Designing a minibinder for a Veillonella ASCH domain

The site on this ASCH domain-containing protein from Veillonella posed a problem of mixed chemistry. Aromatic rings and leucines lay among charged and polar groups, so a binder had to cover greasy surface without stranding groups that needed water or a hydrogen-bonding partner. All structures and binding changes described here came from computational predictions, and none was measured.

Target sequence: MRALALWPIYATAVAVGDKKIEYRTWKTPYRGDILICATAKNQGKDLPRSMAICIVELYDIKPNKREAGLYDWHLRNVRLIEPFETKCKLNLYNLDCEPKIVDIHDADDIADYWESLGIIDLSDYREE

Starting binder, 66 residues: MEVEVQLSSGNMVKADVDENGNVEIKKLYRPDPKSDEFIKIPLSDLSEEERKEAEEGARKLYKVYQ

Co-folded model of the target and the binder:
Amino acid sequence: MRALALWPIYATAVAVGDKKIEYRTWKTPYRGDILICATAKNQGKDLPRSMAICIVELYDIKPNKREAGLYDWHLRNVRLIEPFETKCKLNLYNLDCEPKIVDIHDADDIADYWESLGIIDLSDYREE
Amino acid sequence: MEVEVQLSSGNMVKADVDENGNVEIKKLYRPDPKSDEFIKIPLSDLSEEERKEAEEGARKLYKVYQ
């Protein structure tokens, strides 16, 4: 399966349906599903990292209208998966995997699901 | 902000960009012809043209992520 690494904050934004455009300095003829992987970057305990978390459809790539040399990767049809640990690679890479789709779409339900698996910690939000 | 910039040479850089447009190139990689991986190489191998391209690309990426 084709995979793409994003920082935990951006990978999460894709998973909850908030991020519909990814920005890159390069393009590909590939169109279809991509596995979104959160990198190991520590952006807080409430974000998954070093994990594959969702599948999204890359359906179009257009030159960015404001910044020459950038490309807008258009994303749709996000599907949450049972997350699994993976080491991210650069670029669009191949990962041999059989992800299992999870029918959860609401951002708060996704966060609760990830907490129930022990991959994020929401304790700061619950004790206030 | 850390960004990944693919250069026209095929090489890849990791760089830090701040809100003032200051760019610090941290790591340089070449593609491995035998796999889909990148291999870290010394920063001294970065050409002046590659450095300029990397800094411009990094600043552009910073802008669109803000």

Each candidate was made from the template, the best design up to that point, and compared with it. Mutations always refer to the binder.

The first candidate was M12Y/K60R/L61Y. Met12, on the binder's second strand, had packed on the target's Leu90. From the helix, Lys60 had touched the target's Glu67 and Leu70 and hydrogen-bonded to its Ala68 backbone, while Leu61 lay against its Tyr23, Thr25 and Leu70. The predicted effect was unfavorable for binding. No reliable pose emerged. Larger side chains may have crowded the interface, but no single mutation could be blamed.

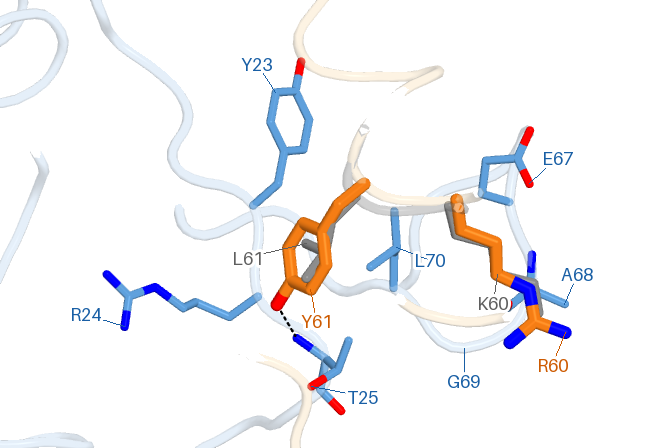
L61Y and K60R near the target's Tyr23, Thr25, Glu67 and Leu70, with old side chains gray, new ones orange and target residues blue. Throughout, dashed lines are the polar contacts of just the one model drawn; a bond that most other predictions lack is treated as absent in the text.

Y65R replaced the binder's C-terminal helix tyrosine, which had packed on the target's Tyr10 and Tyr23 and hydrogen-bonded to its Glu22. The mutation was a predicted loss for binding, and the complex could not be modelled with confidence. Arginine could in principle pair with glutamate, but was probably a poor substitute for a ring among rings.

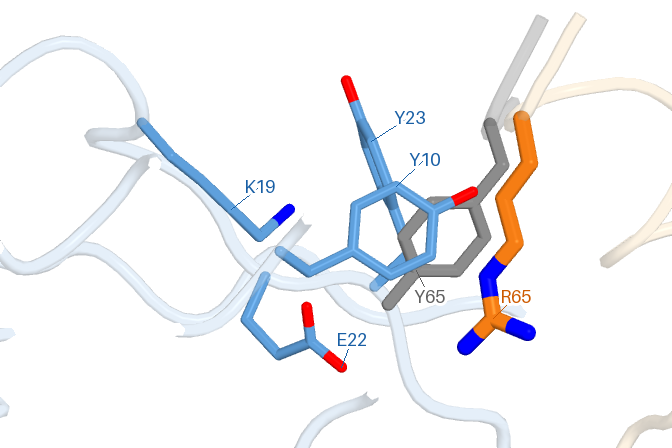
Y65R with the target's Tyr10, Lys19, Glu22 and Tyr23.

V5F enlarged a first-strand valine that had rested on the target's Thr25. The variant's modelled binding underperformed the template's. Its placement was uncertain, leaving only the inference that a phenyl ring was too bulky there.

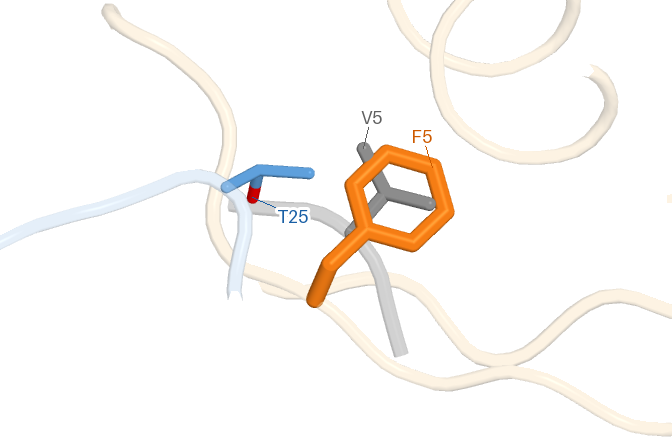
V5F beside the target's Thr25.

E2D/G57A/K63R changed both the first strand and the helix. Glu2 had packed on the target's Trp7, Gly57 had made no steady contact, and Lys63 had formed a salt bridge with the target's Glu67. The prediction suggested better binding, and this candidate became the template. Asp2 stayed on Trp7 and added a salt bridge to the target's Lys41. Ala57 grazed the target's Thr25, Arg63 kept the bridge to Glu67, and the binder's Val64 now touched that glutamate too. The new charge pair could have helped, as could alanine's preference for helices, but their contributions were not separated.

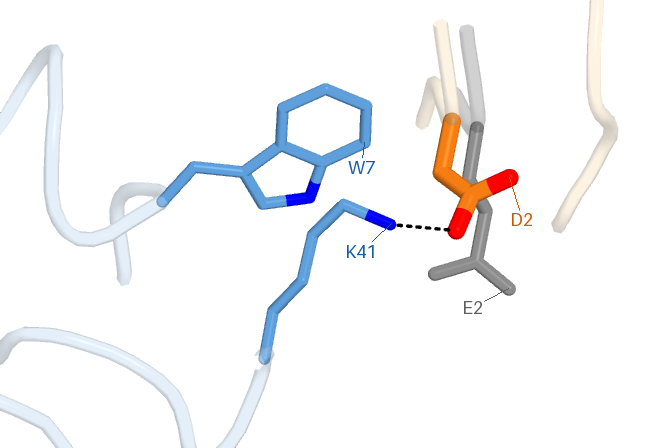
E2D with the target's Trp7 and Lys41.

E4I altered a first-strand glutamate that, in this template, paired with the target's Arg24, packed on its Leu90 and hydrogen-bonded to its Asn91 backbone. The computed effect was neutral for binding, and the template was retained. Ile4 kept only the Leu90 contact. Nonpolar packing and isoleucine's suitability for strands may have offset the lost polar interactions.

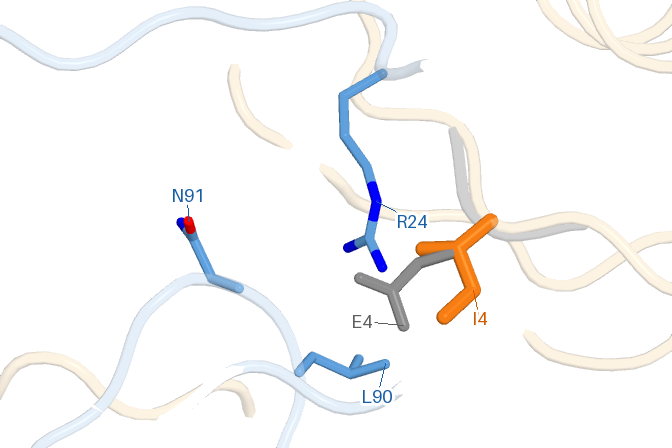
E4I with the target's Arg24, Leu90 and Asn91.

Q6K changed a first-strand glutamine that had packed on the target's Trp26 and made a backbone hydrogen bond to its Thr25. This was a predicted gain for binding and was carried forward. Lys6 preserved those interactions and added a hydrogen bond to the target's Asn91, although the binder's Met1 left the target's Trp7. Lysine's longer chain apparently could lie along the Trp26 ring and still deliver its amino group to Asn91.

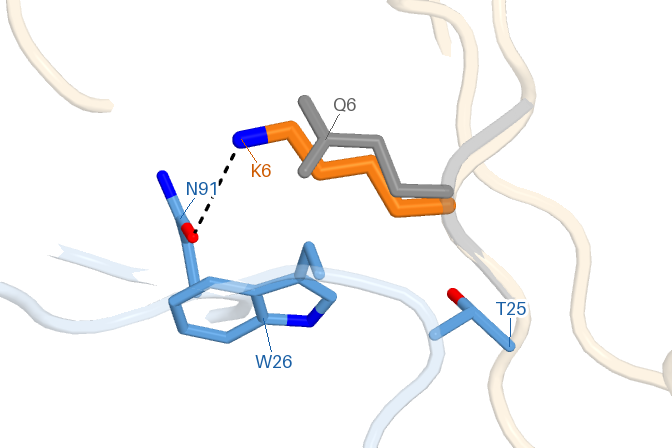
Q6K with the target's Thr25, Trp26 and Asn91.

K60F put a ring in place of the helix lysine that had touched the target's Glu67 and Leu70 and bonded to its Ala68 backbone. The variant's predicted binding fell far below the template's. No dependable pose was found. Phenylalanine's side chain cannot donate a hydrogen bond, and it offered no positive charge to this acidic loop, which plausibly explained the drop.

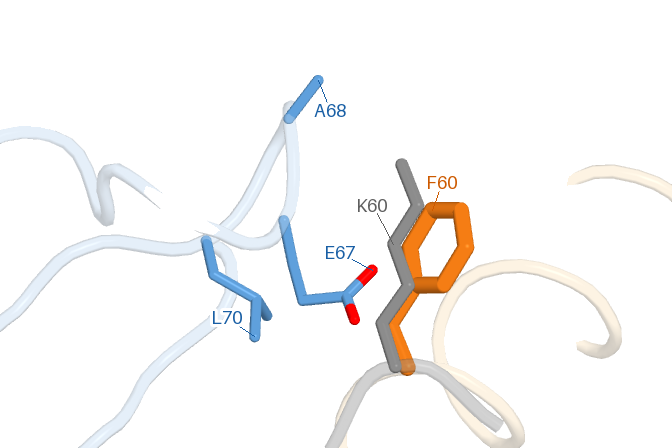
K60F with the target's Glu67, Ala68 and Leu70.

V64K introduced a charge at a helix valine that had packed on the target's Tyr23, Glu67 and Leu70. The calculation suggested poorer binding. Lys64 still touched Tyr23 and Leu70, but lost Glu67 and formed no salt bridge, while the binder's Met1 returned to the target's Trp7. A compact nonpolar side chain seemed to suit this spot better than a long charged one.

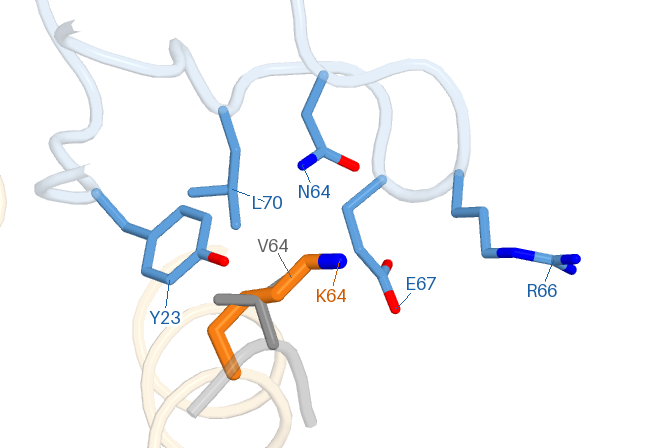
V64K with the target's Tyr23, Glu67 and Leu70.

Y65L substituted an aliphatic side chain for the tyrosine that met the target's Tyr10, Tyr23 and Glu22. The modelled effect was unfavorable for binding. Leu65 held on to Tyr23 alone. Being hydrophobic was apparently not enough, since leucine lacked both the reach to Tyr10 and a hydroxyl for Glu22.

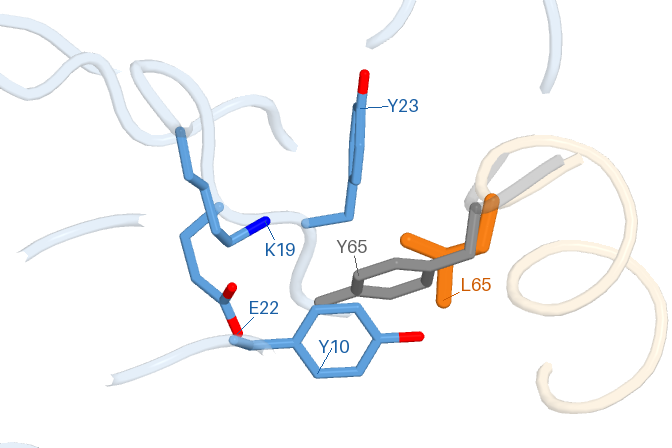
Y65L with the target's Tyr10, Glu22 and Tyr23.

D36A/V64Q/Y65F combined a loop mutation with two in the helix. Asp36 had only brushed the target's Tyr93 and Asn94 in this template, while Val64 and Tyr65 shared its Tyr23, with Tyr65 also bonding to its Glu22. The combination was a large predicted loss for binding. It yielded no trustworthy pose. A polar group at position 64 and a missing hydroxyl at 65 might both have hurt, though the cost could not be apportioned.

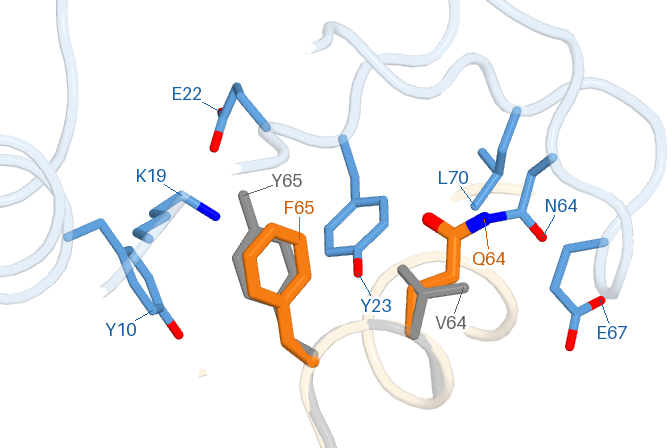
Y65F and V64Q, with the variant laid onto the earlier design's pose, near the target's Tyr10, Glu22, Tyr23 and Leu70.

In E37S/A57L/K60R, the binder's loop residue Glu37 had packed against and paired with the target's Lys89. Ala57 had lightly touched the target's Thr25, and Lys60 had engaged its Glu67, Ala68 and Leu70. The variant's predicted binding paralleled the template's, so it was not adopted. Ser37 lost the salt bridge and scarcely reached Lys89, while Leu57 packed on the target's Thr25 and Gly69. Arg60 kept the lysine's interactions and added packing on Ala68. Gains and losses may have cancelled, and arginine appeared tolerable at position 60, at least in this company.

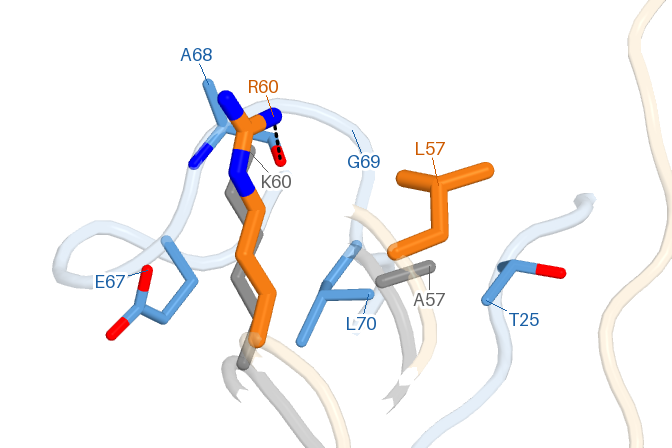
K60R and A57L with the target's Thr25, Glu67, Ala68, Gly69 and Leu70.

K60F/V64M/Y65Q replaced the helix residues that had bonded to the target's Ala68 and Glu22 and covered its Tyr10, Tyr23 and Leu70. The prediction pointed to much poorer binding, with no convincing pose. K60F alone had produced a large drop, so this candidate said little about methionine or glutamine at the other positions.

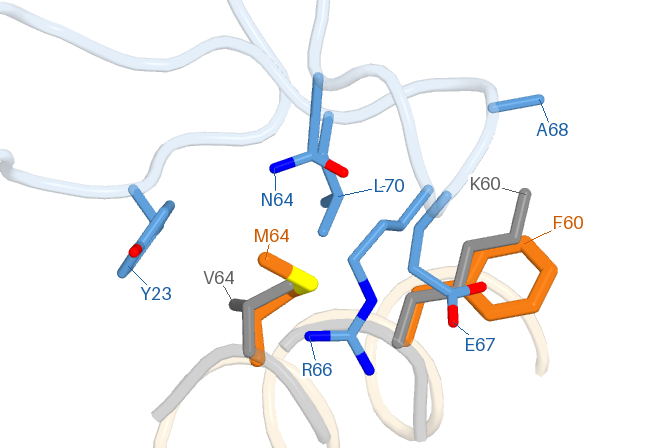
V64M and K60F with the target's Tyr23, Glu67, Ala68 and Leu70.

Y65F by itself removed just the hydroxyl from the tyrosine that packed on the target's Tyr10 and Tyr23 and bonded to its Glu22. The computed effect was unfavorable for binding. Phe65 retained both ring contacts but lost the hydrogen bond. Elsewhere, the binder's Asp36 paired with the target's Lys89 and its Arg63 packed on the target's Glu67, without making up the difference. This was the clearest indication that the hydroxyl itself mattered.

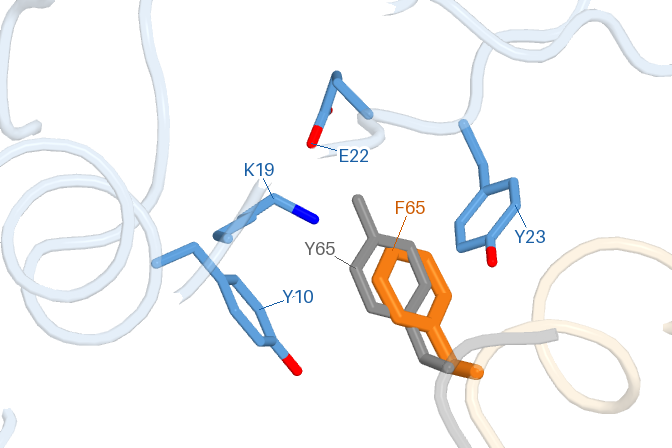
Y65F with the target's Tyr10, Glu22 and Tyr23.

M12F exchanged the second-strand methionine resting on the target's Leu90 for an aromatic residue. It was a large predicted gain for binding and became the template. Phe12 packed on the target's Asn91 as well as Leu90, and the binder's Asp36 formed a salt bridge with the target's Lys89. A broad, rigid ring probably covered this loop better than a flexible chain. The bridge seemed a less likely explanation, having also appeared with Y65F.

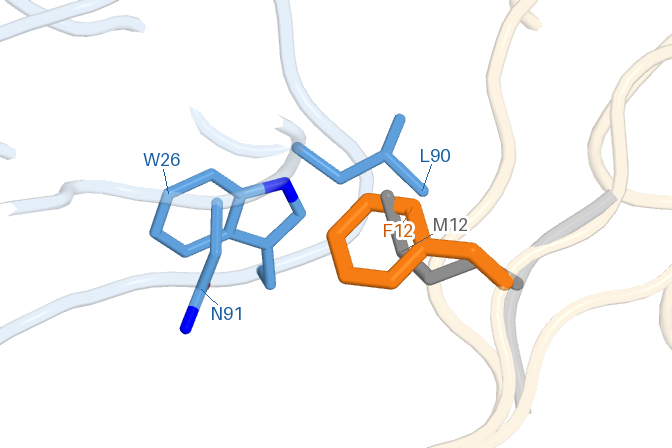
M12F with the target's Trp26, Leu90 and Asn91.

K6Q restored the original glutamine where lysine had contacted the target's Thr25, Trp26 and Asn91. The variant's modelled binding underperformed the template's by a wide margin. Gln6 kept the Thr25 backbone bond and Trp26 packing but lost the bond to Asn91. The binder's Val5 gained contact with Thr25, while its Asp36 lost the bridge to the target's Lys89. Lysine was thus preferred in both backgrounds, plausibly because it reached Asn91.

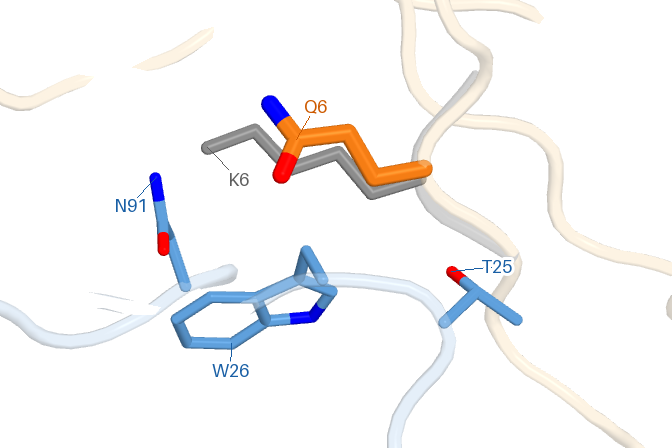
K6Q with the target's Thr25, Trp26 and Asn91.

F12N placed a small amide where the binder's phenylalanine had packed on the target's Leu90 and Asn91. The calculation suggested much poorer binding. Asn12 still touched Leu90 and made its own hydrogen bond to Asn91, but the binder's Lys6 lost its bond to that residue. Exchanging one polar partner for another apparently did nothing to repay the loss of the ring's surface.

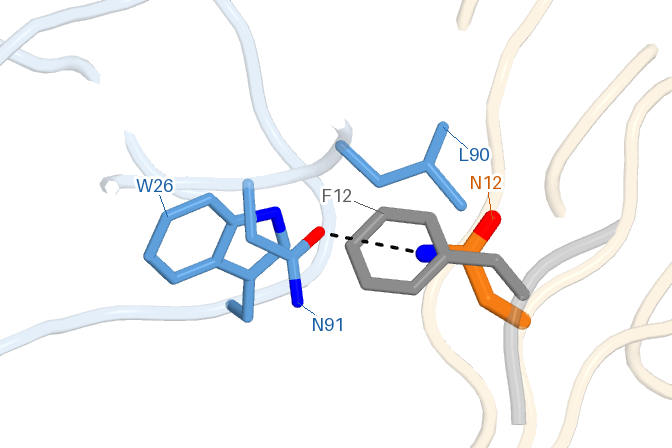
F12N with the target's Trp26, Leu90 and Asn91.

E4R/F38W/L61Q altered both the sheet and the helix. Glu4 had packed on the target's Leu90, Phe38 of the fourth strand on its Leu90 and Asn91, and Leu61 on its Tyr23, Thr25 and Leu70. The predicted effect was strongly unfavorable for binding, and the binder took a different pose. Arg4 now paired with the target's Asp46, packed on its Ile9, Gln43 and Leu47, and bonded to the Gln43 backbone. Trp38 hydrogen-bonded to the target's Asn42, and Gln61 to its Tyr10. These contacts belonged to another arrangement, probably adopted because the original packing was disrupted, and no mutation could be singled out.

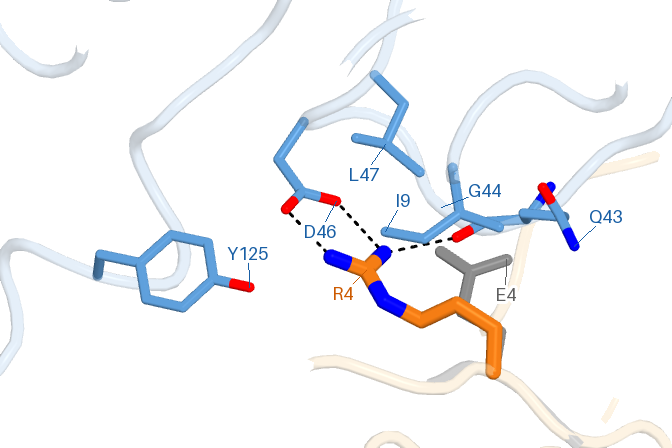
E4R, with the old binder laid onto the new pose, near the target's Ile9, Gln43, Asp46 and Leu47.

V64N set a polar side chain of similar size in place of the valine touching the target's Tyr23, Glu67 and Leu70. It was a large predicted loss for binding. The binder's new asparagine stayed on Tyr23 and Leu70 and hydrogen-bonded to the target's own Asn64, but lost Glu67. As with lysine there, the likely cost was holding a polar group against a largely nonpolar patch.

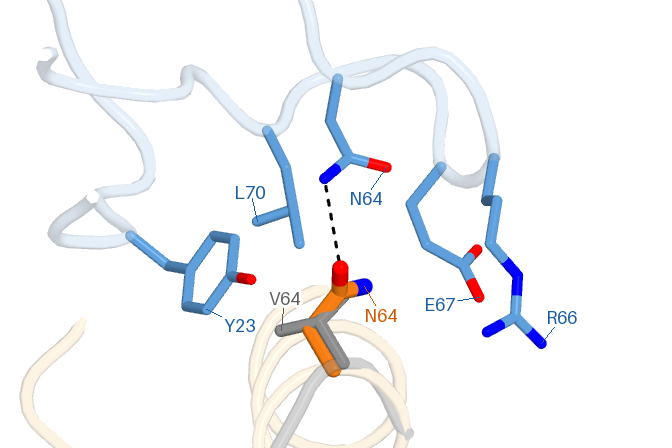
V64N with the target's Tyr23, Asn64, Glu67 and Leu70.

The best design overall was the M12F candidate, which carried E2D/Q6K/M12F/G57A/K63R relative to the start. Its predicted binding was far better than the starting binder's, and its interface was modelled with confidence.

Final sequence: MDVEVKLSSGNFVKADVDENGNVEIKKLYRPDPKSDEFIKIPLSDLSEEERKEAEEAARKLYRVYQ

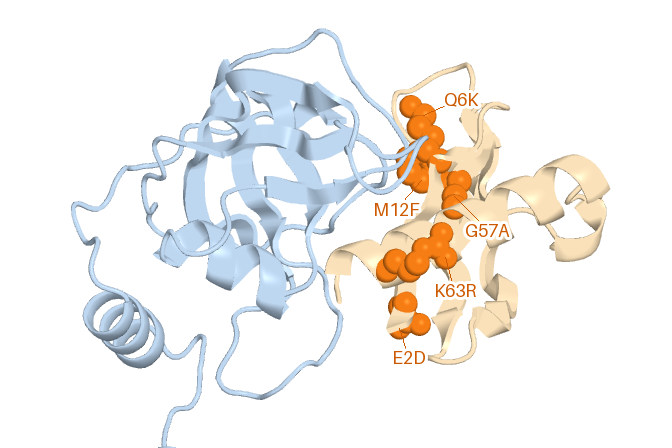
The whole final complex, with the target pale blue, the binder pale orange and the side chains that differ from the start as orange spheres.

The predictions favored a binder that covered the target's Leu90 and Asn91 with its sheet and the target's Tyr23 and Leu70 with its helix. On the binder's sheet, the best-supported choices were phenylalanine at position 12 and lysine at 6, lying on the target's Trp26 and bonding to its Asn91. On the helix, they were a positive hydrogen-bond donor at 60 for the target's Ala68 backbone, a small nonpolar residue at 64, and tyrosine at 65, with its ring on the target's Tyr10 and Tyr23 and its hydroxyl on Glu22. The binder's Phe38 and Leu61 also packed in these patches but were never changed alone. Its Asp2, Asp36, Glu37 and Arg63 made salt bridges of unresolved individual value, while position 4 accepted glutamate or isoleucine.

The predictions disfavored phenylalanine at binder positions 5 and 60, polar or charged side chains at 64, glutamine at 6, and every replacement tried for Tyr65. Asparagine at 12 and at 64 also showed that a new hydrogen bond could come with much weaker predicted binding when it replaced well-fitted nonpolar packing.